The starting design is a 94-residue minibinder that lays a five-stranded sheet and its loops against thioredoxin from Cyanophyceae. Every structure and binding outcome here is a computed estimate, with no measurement behind it.

Target sequence: MKFISEADFTPQVLQANVPVVVHFSAPWCGLCRLVEPLLAQLQEQYGNQMCLVGVNADESLHLSSRYRLRMLPTLLVIQDGQVQHRVETFQSRDQLYQQLHQAVEAILTVPTVASV

Starting binder sequence: HNYEILSENLFQVEPNFYVLVVIIKVGDREIQAQVGGELEGDNAEILVVIIDKAEFLKPKIYKSKVKASSVDELIDIIFEVSEEKLEKYVEEIQ

Computed backbone of the complex, before any changes:
């Protein structure tokens, strides 16, 4: 998982042309260690149809404030610069994966555009 | 307890590493505790992280090493330490 700075957030997340899964983490977050391999699995499933980035909340105070972080991990699914799904709590590894998978799938399943 | 438990979930991160995640409410404050324990021989490394929403970027971190020689013992210790540290933290903020 690639960790990015606040300076890289706009070009790599907000201006991305695919859904981006953002993992807010910190070195002291034990539960975040469980989440990382799950996100790697999700990235492998979607390939270039999805981006995955990590953000260190300790080093990203403006982003932490912007997204009103209250706990870690916090996961966002962002499309076209807008938060489509937010996860702060989950009961299991599988529940988290299903939430993220469903959010990405919903974005990639764009309503049919009428042919002209 | 001197707090209300909103959720309490035990996660197996690795065969020998567990994290208990407890979210509590005290008045208008929400607090997340992560109590991690990892077995190493006849000992467990315990890491307690308390995240108070009011001071999100200033977690309280406690480390200790205790005797534990099985996963069952580790899990009992994790729950005991979680309760002890949360009760103490709540007393300190009141």
């Amino acid at each position: 998982m690639k960790f990015i700075s606040e300076a890289d957030f706009t070009p790599q997340v907000l201006q991305a042309n695919v859904p981006v899964v953002v993992h807010f983490s910190a070195p002291w977050c034990g539960l975040c260690r469980l989440v990382e391999p799950l996100l790697a699995q999700l990235q492998e499933q979607y390939g270039n149809q999805m981006c995955l980035v990590g953000v260190n909340a300790d080093e990203s105070l403006h982003l932490s404030s912007r997204y009103r972080l209250r706990m870690l991990p916090t996961l966002l699914v962002i499309q076209d610069g807008q938060v489509q799904h937010r996860v702060e709590t989950f009961q299991s590894r599988d529940q988290l994966y299903q939430q993220l998978h469903q959010a990405v799938e919903a974005i990639l399943t764009v309503p049919t555009v009428a042919s002209v | 307890h001197n707090y209300e438990i909103l959720s309490e979930n035990l996660f197996q991160v690795e065969p020998n590493f567990y994290v208990l995640v407890v979210i509590i409410k005290v008045g208008d404050r929400e607090i997340q505790a992560q109590v991690g324990g990892e077995l190493e021989g006849d000992n467990a490394e315990i890491l307690v992280v308390i995240i108070d929403k009011a001071e999100f970027l200033k977690p309280k971190i406690y480390k200790s090493k205790v005797k534990a020689s099985s996963v069952d013992e580790l899990i009992d210790i994790i729950f005991e330490v979680s309760e002890e540290k949360l009760e103490k933290y709540v007393e300190e903020i009141q």

On the binder's first strand, Phe11 rests among target Leu31, Leu34 and residues 90 to 92. On its third, Gln34 hydrogen bonds to the target backbone. Binder Val49, Ile51, Pro59 and Ile61 gather around target Trp28, while the binder's Phe56 covers the target loop from Leu69 to Leu72. Glutamates on the binder pair with target Arg33 and Arg70. Each step alters the parent sequence, the best design up to that point, and is compared with it.

Step 1 puts methionine in place of Lys53, a binder loop residue that lies against target Arg70, positive charge beside positive charge. The change is computed to be favorable and enters the parent sequence. Met53 still packs against Arg70, so the gain probably comes from keeping a long, flexible side chain while removing the repulsion.

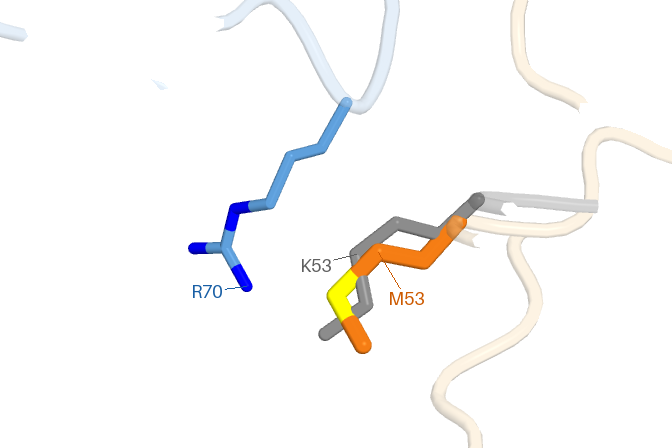
Methionine in place of Lys53 beside target Arg70, with the old side chain gray, the new one orange and the target blue, as in all the close-ups. Only one of the repeated predictions is pictured each time, with dashes for its possible hydrogen bonds; the description keeps to bonds found in a majority of the models.

Step 2 combines threonine in place of Phe17, which leans on target Arg33 from the second strand, with isoleucine in place of Leu47, which grazes target Trp28. Together they are computed to be strongly unfavorable. Neither new residue holds a steady contact. Binder Val13 and Glu14 lose Arg33, and Val19 loses target Gly30, although binder Asn9 gains target Gln91. The ring may have been holding the arginine in position for its neighbors, but the two changes cannot be separated here.

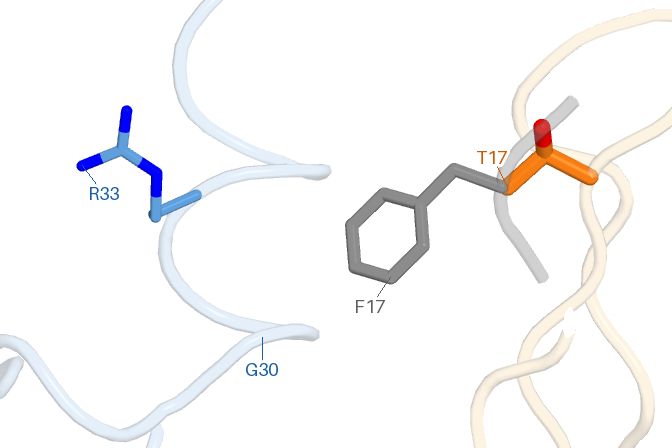
Threonine in place of Phe17, with target Gly30 and Arg33.

In step 3 the binder takes alanine in place of Asn9, which brushes target Phe90 and Gln91, and histidine in place of Gln32, which hydrogen bonds to the backbone of target Leu72. The pair is computed to be unfavorable. Ala9 has no lasting contact, and His32 lies against target Met71 without the hydrogen bond. Binder Ile23 and Phe56 also lose touch with target Met71 and Ala57, respectively. A rigid ring may fit here less well than a flexible amide, though either change could be responsible.

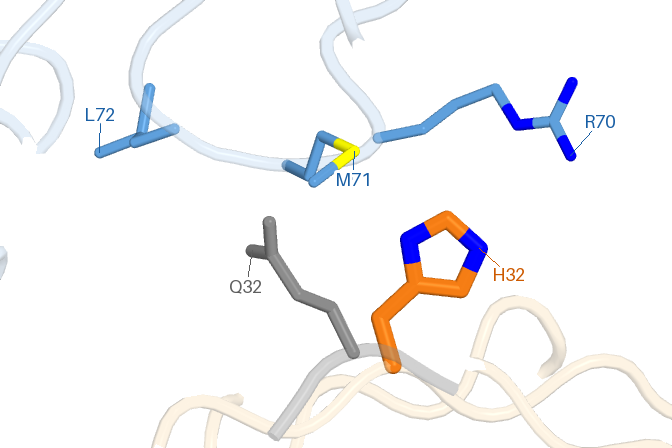
Histidine in place of Gln32, with target Arg70, Met71 and Leu72.

Step 4 tries isoleucine in place of Phe11, whose ring touches target Leu31, Leu34, Phe90, Gln91 and Ser92. This is computed to be unfavorable. Ile11 reaches only Leu31 and Phe90, and nearby contacts rearrange, with binder Asn9 moving in and Val21 losing Leu31. Being hydrophobic is apparently not enough, since the smaller, branched side chain cannot span the same surface.

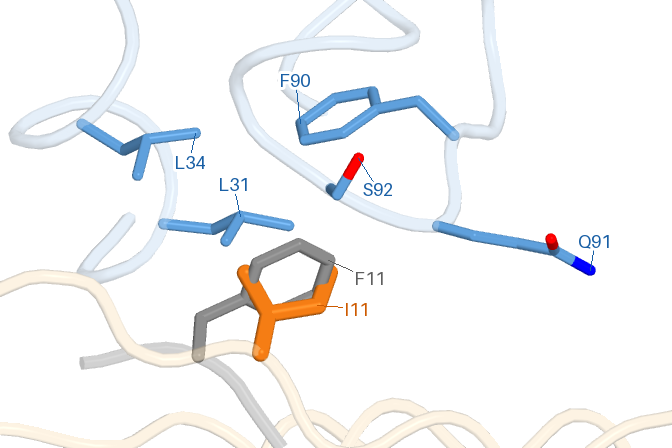
Isoleucine in place of Phe11, with target Leu31, Leu34, Phe90, Gln91 and Ser92.

Step 5 brings glycine in place of Gln34, which hydrogen bonds to the backbone of target Gly30, Leu31 and Leu72, and valine in place of Phe56, which covers target Ala57 and the loop from Leu69 to Leu72. The result is computed to be very unfavorable. The binder no longer has a reliably predicted position on the target. Removing a polar anchor and shrinking a broad hydrophobic one probably leaves too little to locate it, though the share of each is unknown.

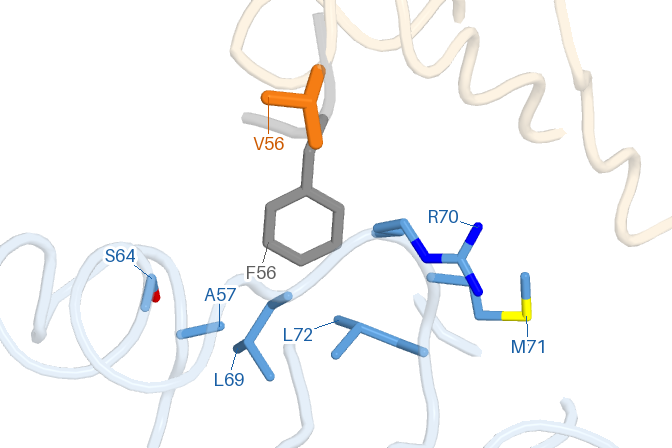
Valine in place of Phe56, with the variant laid onto the earlier pose beside target Ala57, Ser64 and Leu69 to Leu72.

Step 6 has valine in place of Gln34, the same backbone-bonding residue, as its only change. It is computed to be strongly unfavorable. Val34 just grazes target Leu31, and binder Gln32 also loses its bond to target Leu72. Valine is short and has no polar side-chain group, so it likely leaves these target backbone groups covered but without partners.

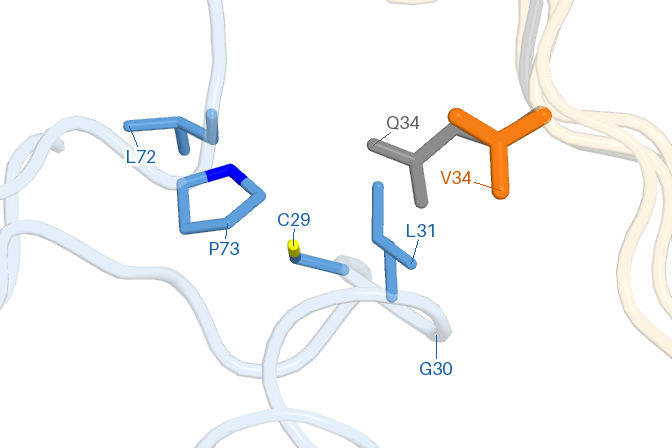
Valine in place of Gln34, with target Cys29, Gly30, Leu31, Leu72 and Pro73.

Step 7 sets glutamate in place of Phe17, the ring lying on target Arg33. The computed effect is unfavorable. Glu17 forms a salt bridge with the arginine, but binder Glu14 loses its own and Val13 loses its packing there. One salt bridge has merely replaced another. The same neighbors let go with threonine at 17, which supports the idea that the ring organizes this patch.

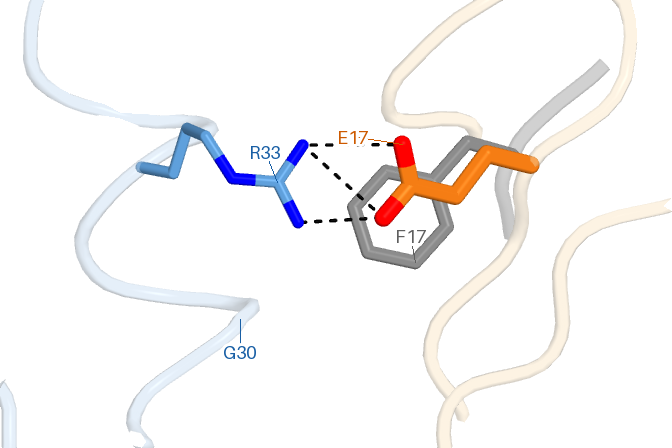
Glutamate in place of Phe17, with target Gly30 and Arg33.

Step 8 introduces phenylalanine in place of Val49, a fourth-strand residue against target Trp28. This is computed to be markedly unfavorable. Phe49 still touches the tryptophan, but binder Gln34 loses its hydrogen bond to target Gly30. The extra bulk may prop the sheet away from the target and disturb that anchor.

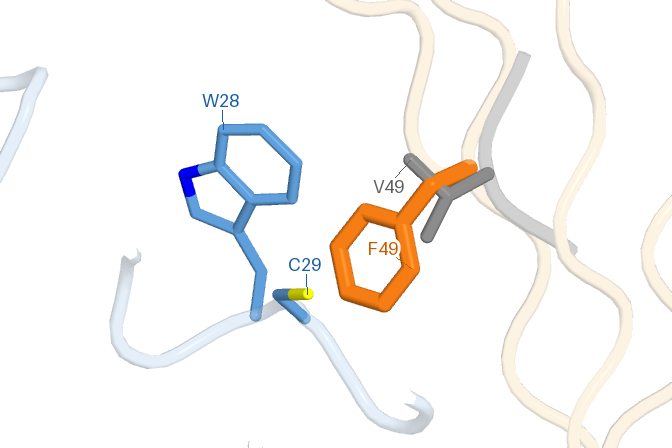
Phenylalanine in place of Val49, with target Trp28 and Cys29.

Step 9 places tryptophan at two binder positions: in place of Phe11, in its hollow by target Leu31 and Phe90, and in place of Glu38, which in the parent sequence only skims target Arg33. The combination is computed to be strongly unfavorable. No dependable binding arrangement emerges. The larger ring may overfill the hollow, although position 38 could also contribute.

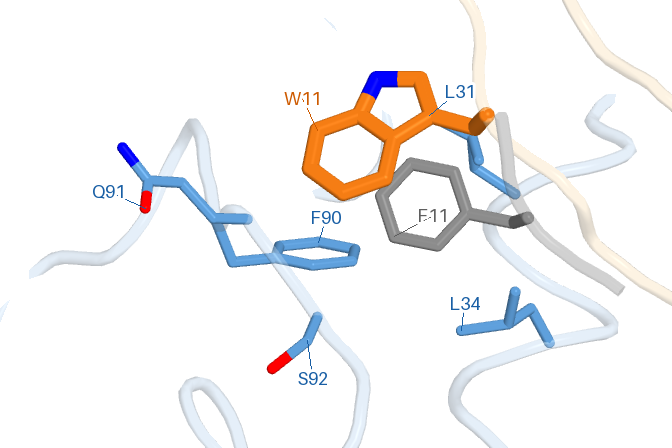
Tryptophan in place of Phe11, with target Leu31, Leu34, Phe90, Gln91 and Ser92.

Step 10 tests tyrosine in place of Asn9, at the fringe of target Phe90 and Gln91. It is computed to be neutral, and the parent sequence stands. Tyr9 both packs against and hydrogen bonds to Gln91. Such contacts at the rim may be worth little because water serves the glutamine about as well.

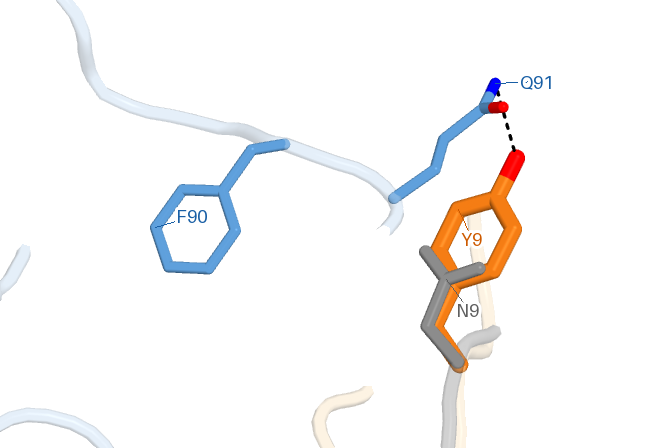
Tyrosine in place of Asn9, with target Phe90 and Gln91.

Step 11 pairs glutamate in place of Ile23, which rests on target Met71, with glutamine in place of Leu47, at the edge of target Trp28. The computed outcome is essentially unchanged, and neither is kept. Glu23 has only glancing contact with target Met71 and Thr89, while Gln47 hydrogen bonds to the Trp28 backbone. Binder Val21 loses target Leu31, and Gln32 loses its bond to target Leu72. The new bond may offset these losses, or all may be minor.

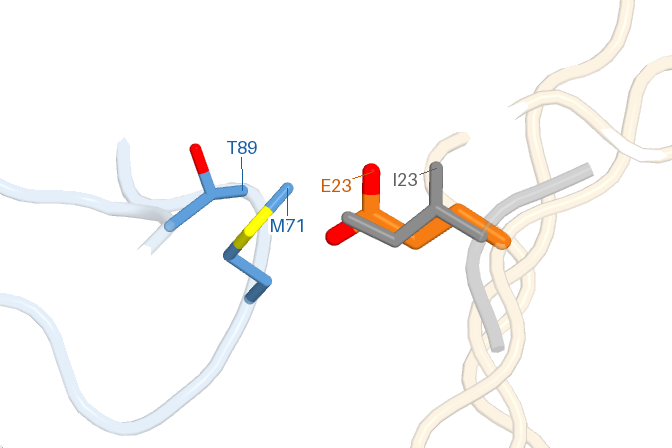
Glutamate in place of Ile23, with target Met71 and Thr89.

Step 12 puts tyrosine in place of Gln34, the binder's link to the backbone of target Gly30, Leu31 and Leu72. The change is computed to be very unfavorable. Tyr34 keeps only the bond to Leu72. Binder Gln32 gains one to the backbone of target Arg70, but Phe11 and Val21 lose packing. Like valine, tyrosine fails to bridge both stretches of target backbone, which suggests that glutamine's length and its ability to both donate and accept hydrogen bonds matter.

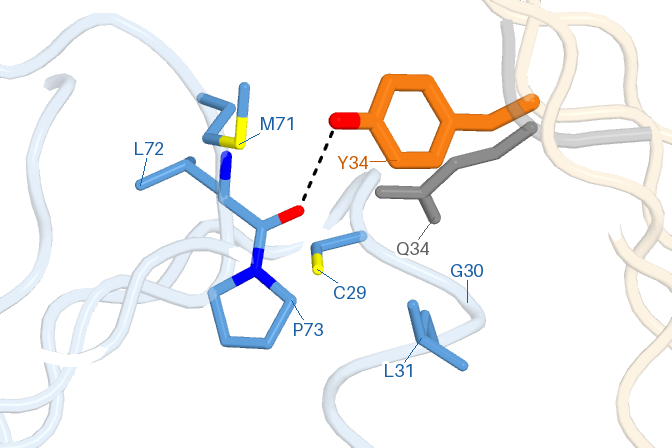
Tyrosine in place of Gln34, with target Cys29 to Leu31 and Met71 to Pro73.

Step 13 uses phenylalanine in place of Val13, which touches target Arg33 and Leu34, and asparagine in place of Val19, which sits over target Gly30. These are computed to be strongly unfavorable. The binder docks differently, with Phe13 on the target loop from Leu69 to Leu72 and Asn19 bonded to the Arg70 backbone. The original close fit against the target helix probably cannot take the added bulk, the added polarity, or both.

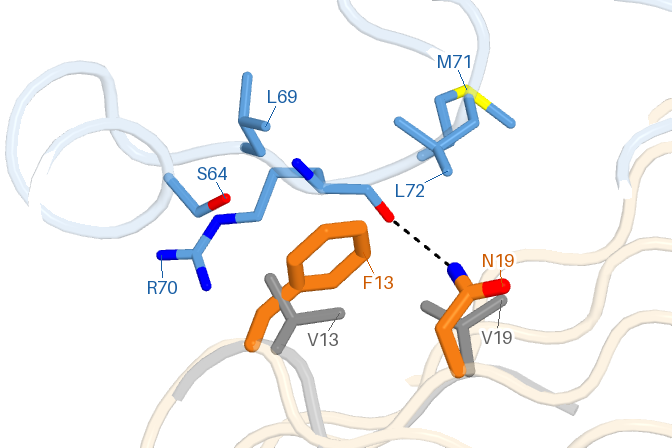
Phenylalanine in place of Val13 and asparagine in place of Val19, with the old binder laid onto the new pose beside target Ser64 and Leu69 to Leu72.

Step 14 tries methionine in place of Glu38, in marginal contact with target Arg33. It is computed to be neutral and is not carried forward. Met38 is just as loosely engaged, so the charge here seems to contribute little.

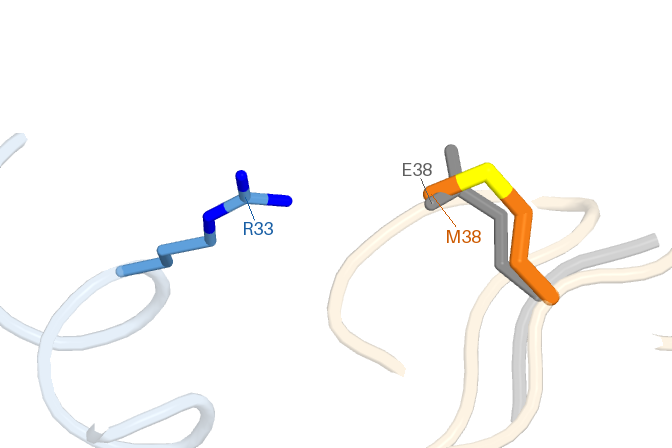
Methionine in place of Glu38, with target Arg33.

Step 15 combines histidine in place of Phe11, among target Leu31, Leu34 and residues 90 to 92, with arginine in place of Gln32, bonded to the target Leu72 backbone. The pair is computed to be markedly unfavorable. His11 retains only Leu31 and Phe90. Arg32 packs against target Met71 but brings positive charge near target Arg70, and binder Gln34 loses its bonds to target Gly30 and Leu31. A smaller, polar ring and renewed repulsion are both plausible causes.

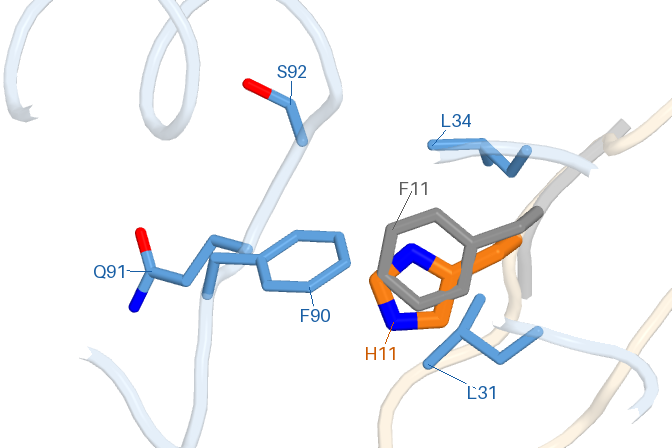
Histidine in place of Phe11, with target Leu31, Leu34, Phe90, Gln91 and Ser92.

Step 16 has methionine in place of Ile51, which borders target Trp28. The computed effect is negligible, so isoleucine stays. Met51 keeps the tryptophan contact, suggesting room for a flexible hydrophobic residue. Binder Gln32 loses its hydrogen bond, and Phe56 and Leu57 slip from target Ala57 and Leu61, at no evident cost.

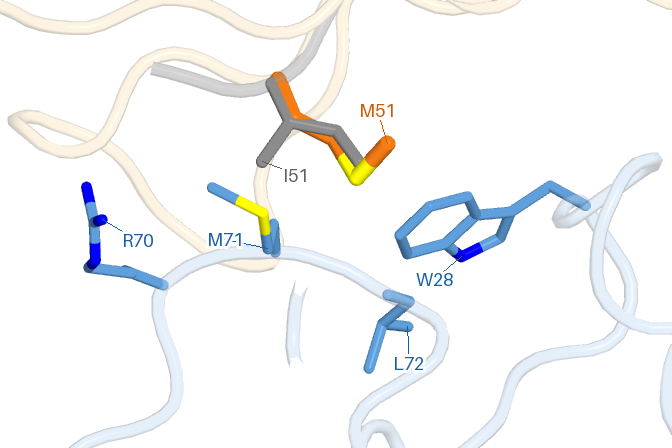
Methionine in place of Ile51, with target Trp28, Arg70, Met71 and Leu72.

Step 17 introduces glutamate in place of Gln12, whose backbone hydrogen bonds to target Arg93, and isoleucine in place of Val35, which has no steady target contact. The pair is computed to be favorable, and both join the parent sequence. Glu12 keeps the backbone bond and Ile35 stays clear of the target, so the contacts do not explain the gain. Attraction to nearby target arginines and better packing within the binder are both possible.

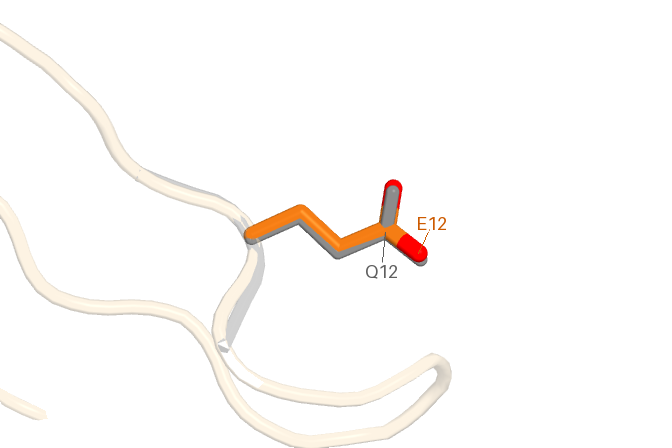
Glutamate in place of Gln12, with no target residue close enough to be drawn.

Step 18 puts serine in place of Glu12, backbone-bonded to target Arg93, and aspartate in place of Glu38, which in this parent sequence forms a salt bridge with target Arg33. Together they are computed to be neutral, and neither is kept. Ser12 merely brushes target Leu34, and Asp38 has no stable contact. Both lost interactions appear dispensable, which also weakens the case that the charge of Glu12 drove the previous gain.

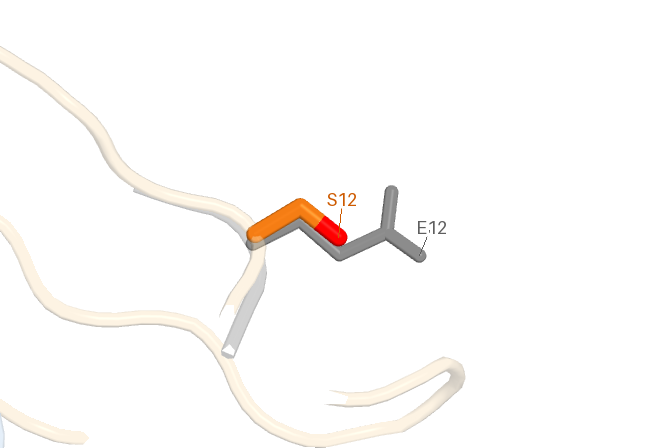
Serine in place of Glu12, with no target residue close enough to be drawn.

Step 19 tests phenylalanine in place of Ile50, a fourth-strand residue with no steady contact with the target. It is computed to be favorable and is kept. Phe50 does not engage the target either, but binder Phe17 now also touches target Gly30. The effect is presumably indirect, perhaps through packing inside the binder that adjusts the sheet.

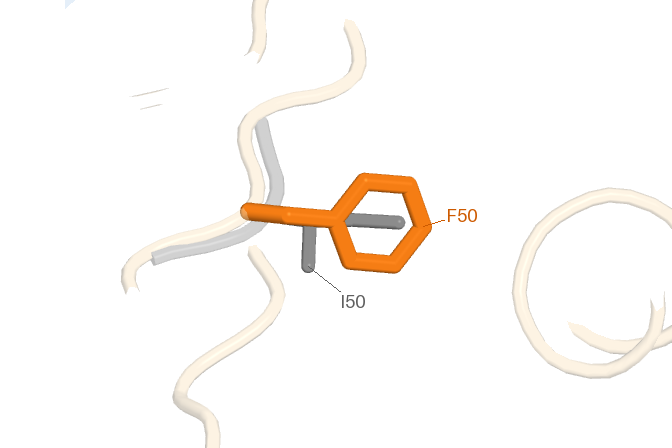
Phenylalanine in place of Ile50, with no target residue close enough to be drawn.

The best design overall carries Glu12, Ile35, Phe50 and Met53. It is computed to be much more favorable than the start, and its interface is predicted with confidence.

Final binder sequence: HNYEILSENLFEVEPNFYVLVVIIKVGDREIQAQIGGELEGDNAEILVVFIDMAEFLKPKIYKSKVKASSVDELIDIIFEVSEEKLEKYVEEIQ

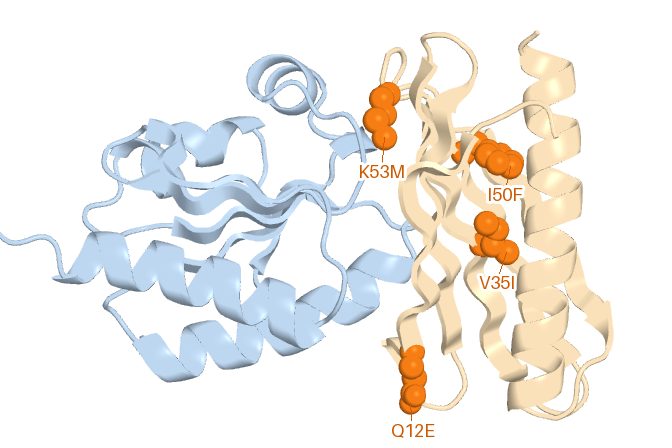
The whole final complex, with the target pale blue, the binder pale orange and the side chains that differ from the start as orange spheres.

For this target, the predictions favor glutamine at binder position 34, bridging the backbone of target Gly30, Leu31 and Leu72, and phenylalanines at 11, by target Leu31 and Phe90, and at 17, on target Arg33 beside the binder's Glu14. They favor a compact hydrophobic residue at 49 against target Trp28, with more latitude at 51, and an uncharged one at 53 beside target Arg70. Keeping the binder's Phe56, Gln32, Val13 and Val19 also looks prudent, though each was changed only alongside another residue. Binder positions 9 and 38 tolerate some variety, and residues away from the target, such as 50, can still improve predicted binding. The predictions argue against positive charge near target Arg70, extra bulk where the sheet lies close to the target, and trading a well-fitted aromatic ring for a smaller or charged side chain.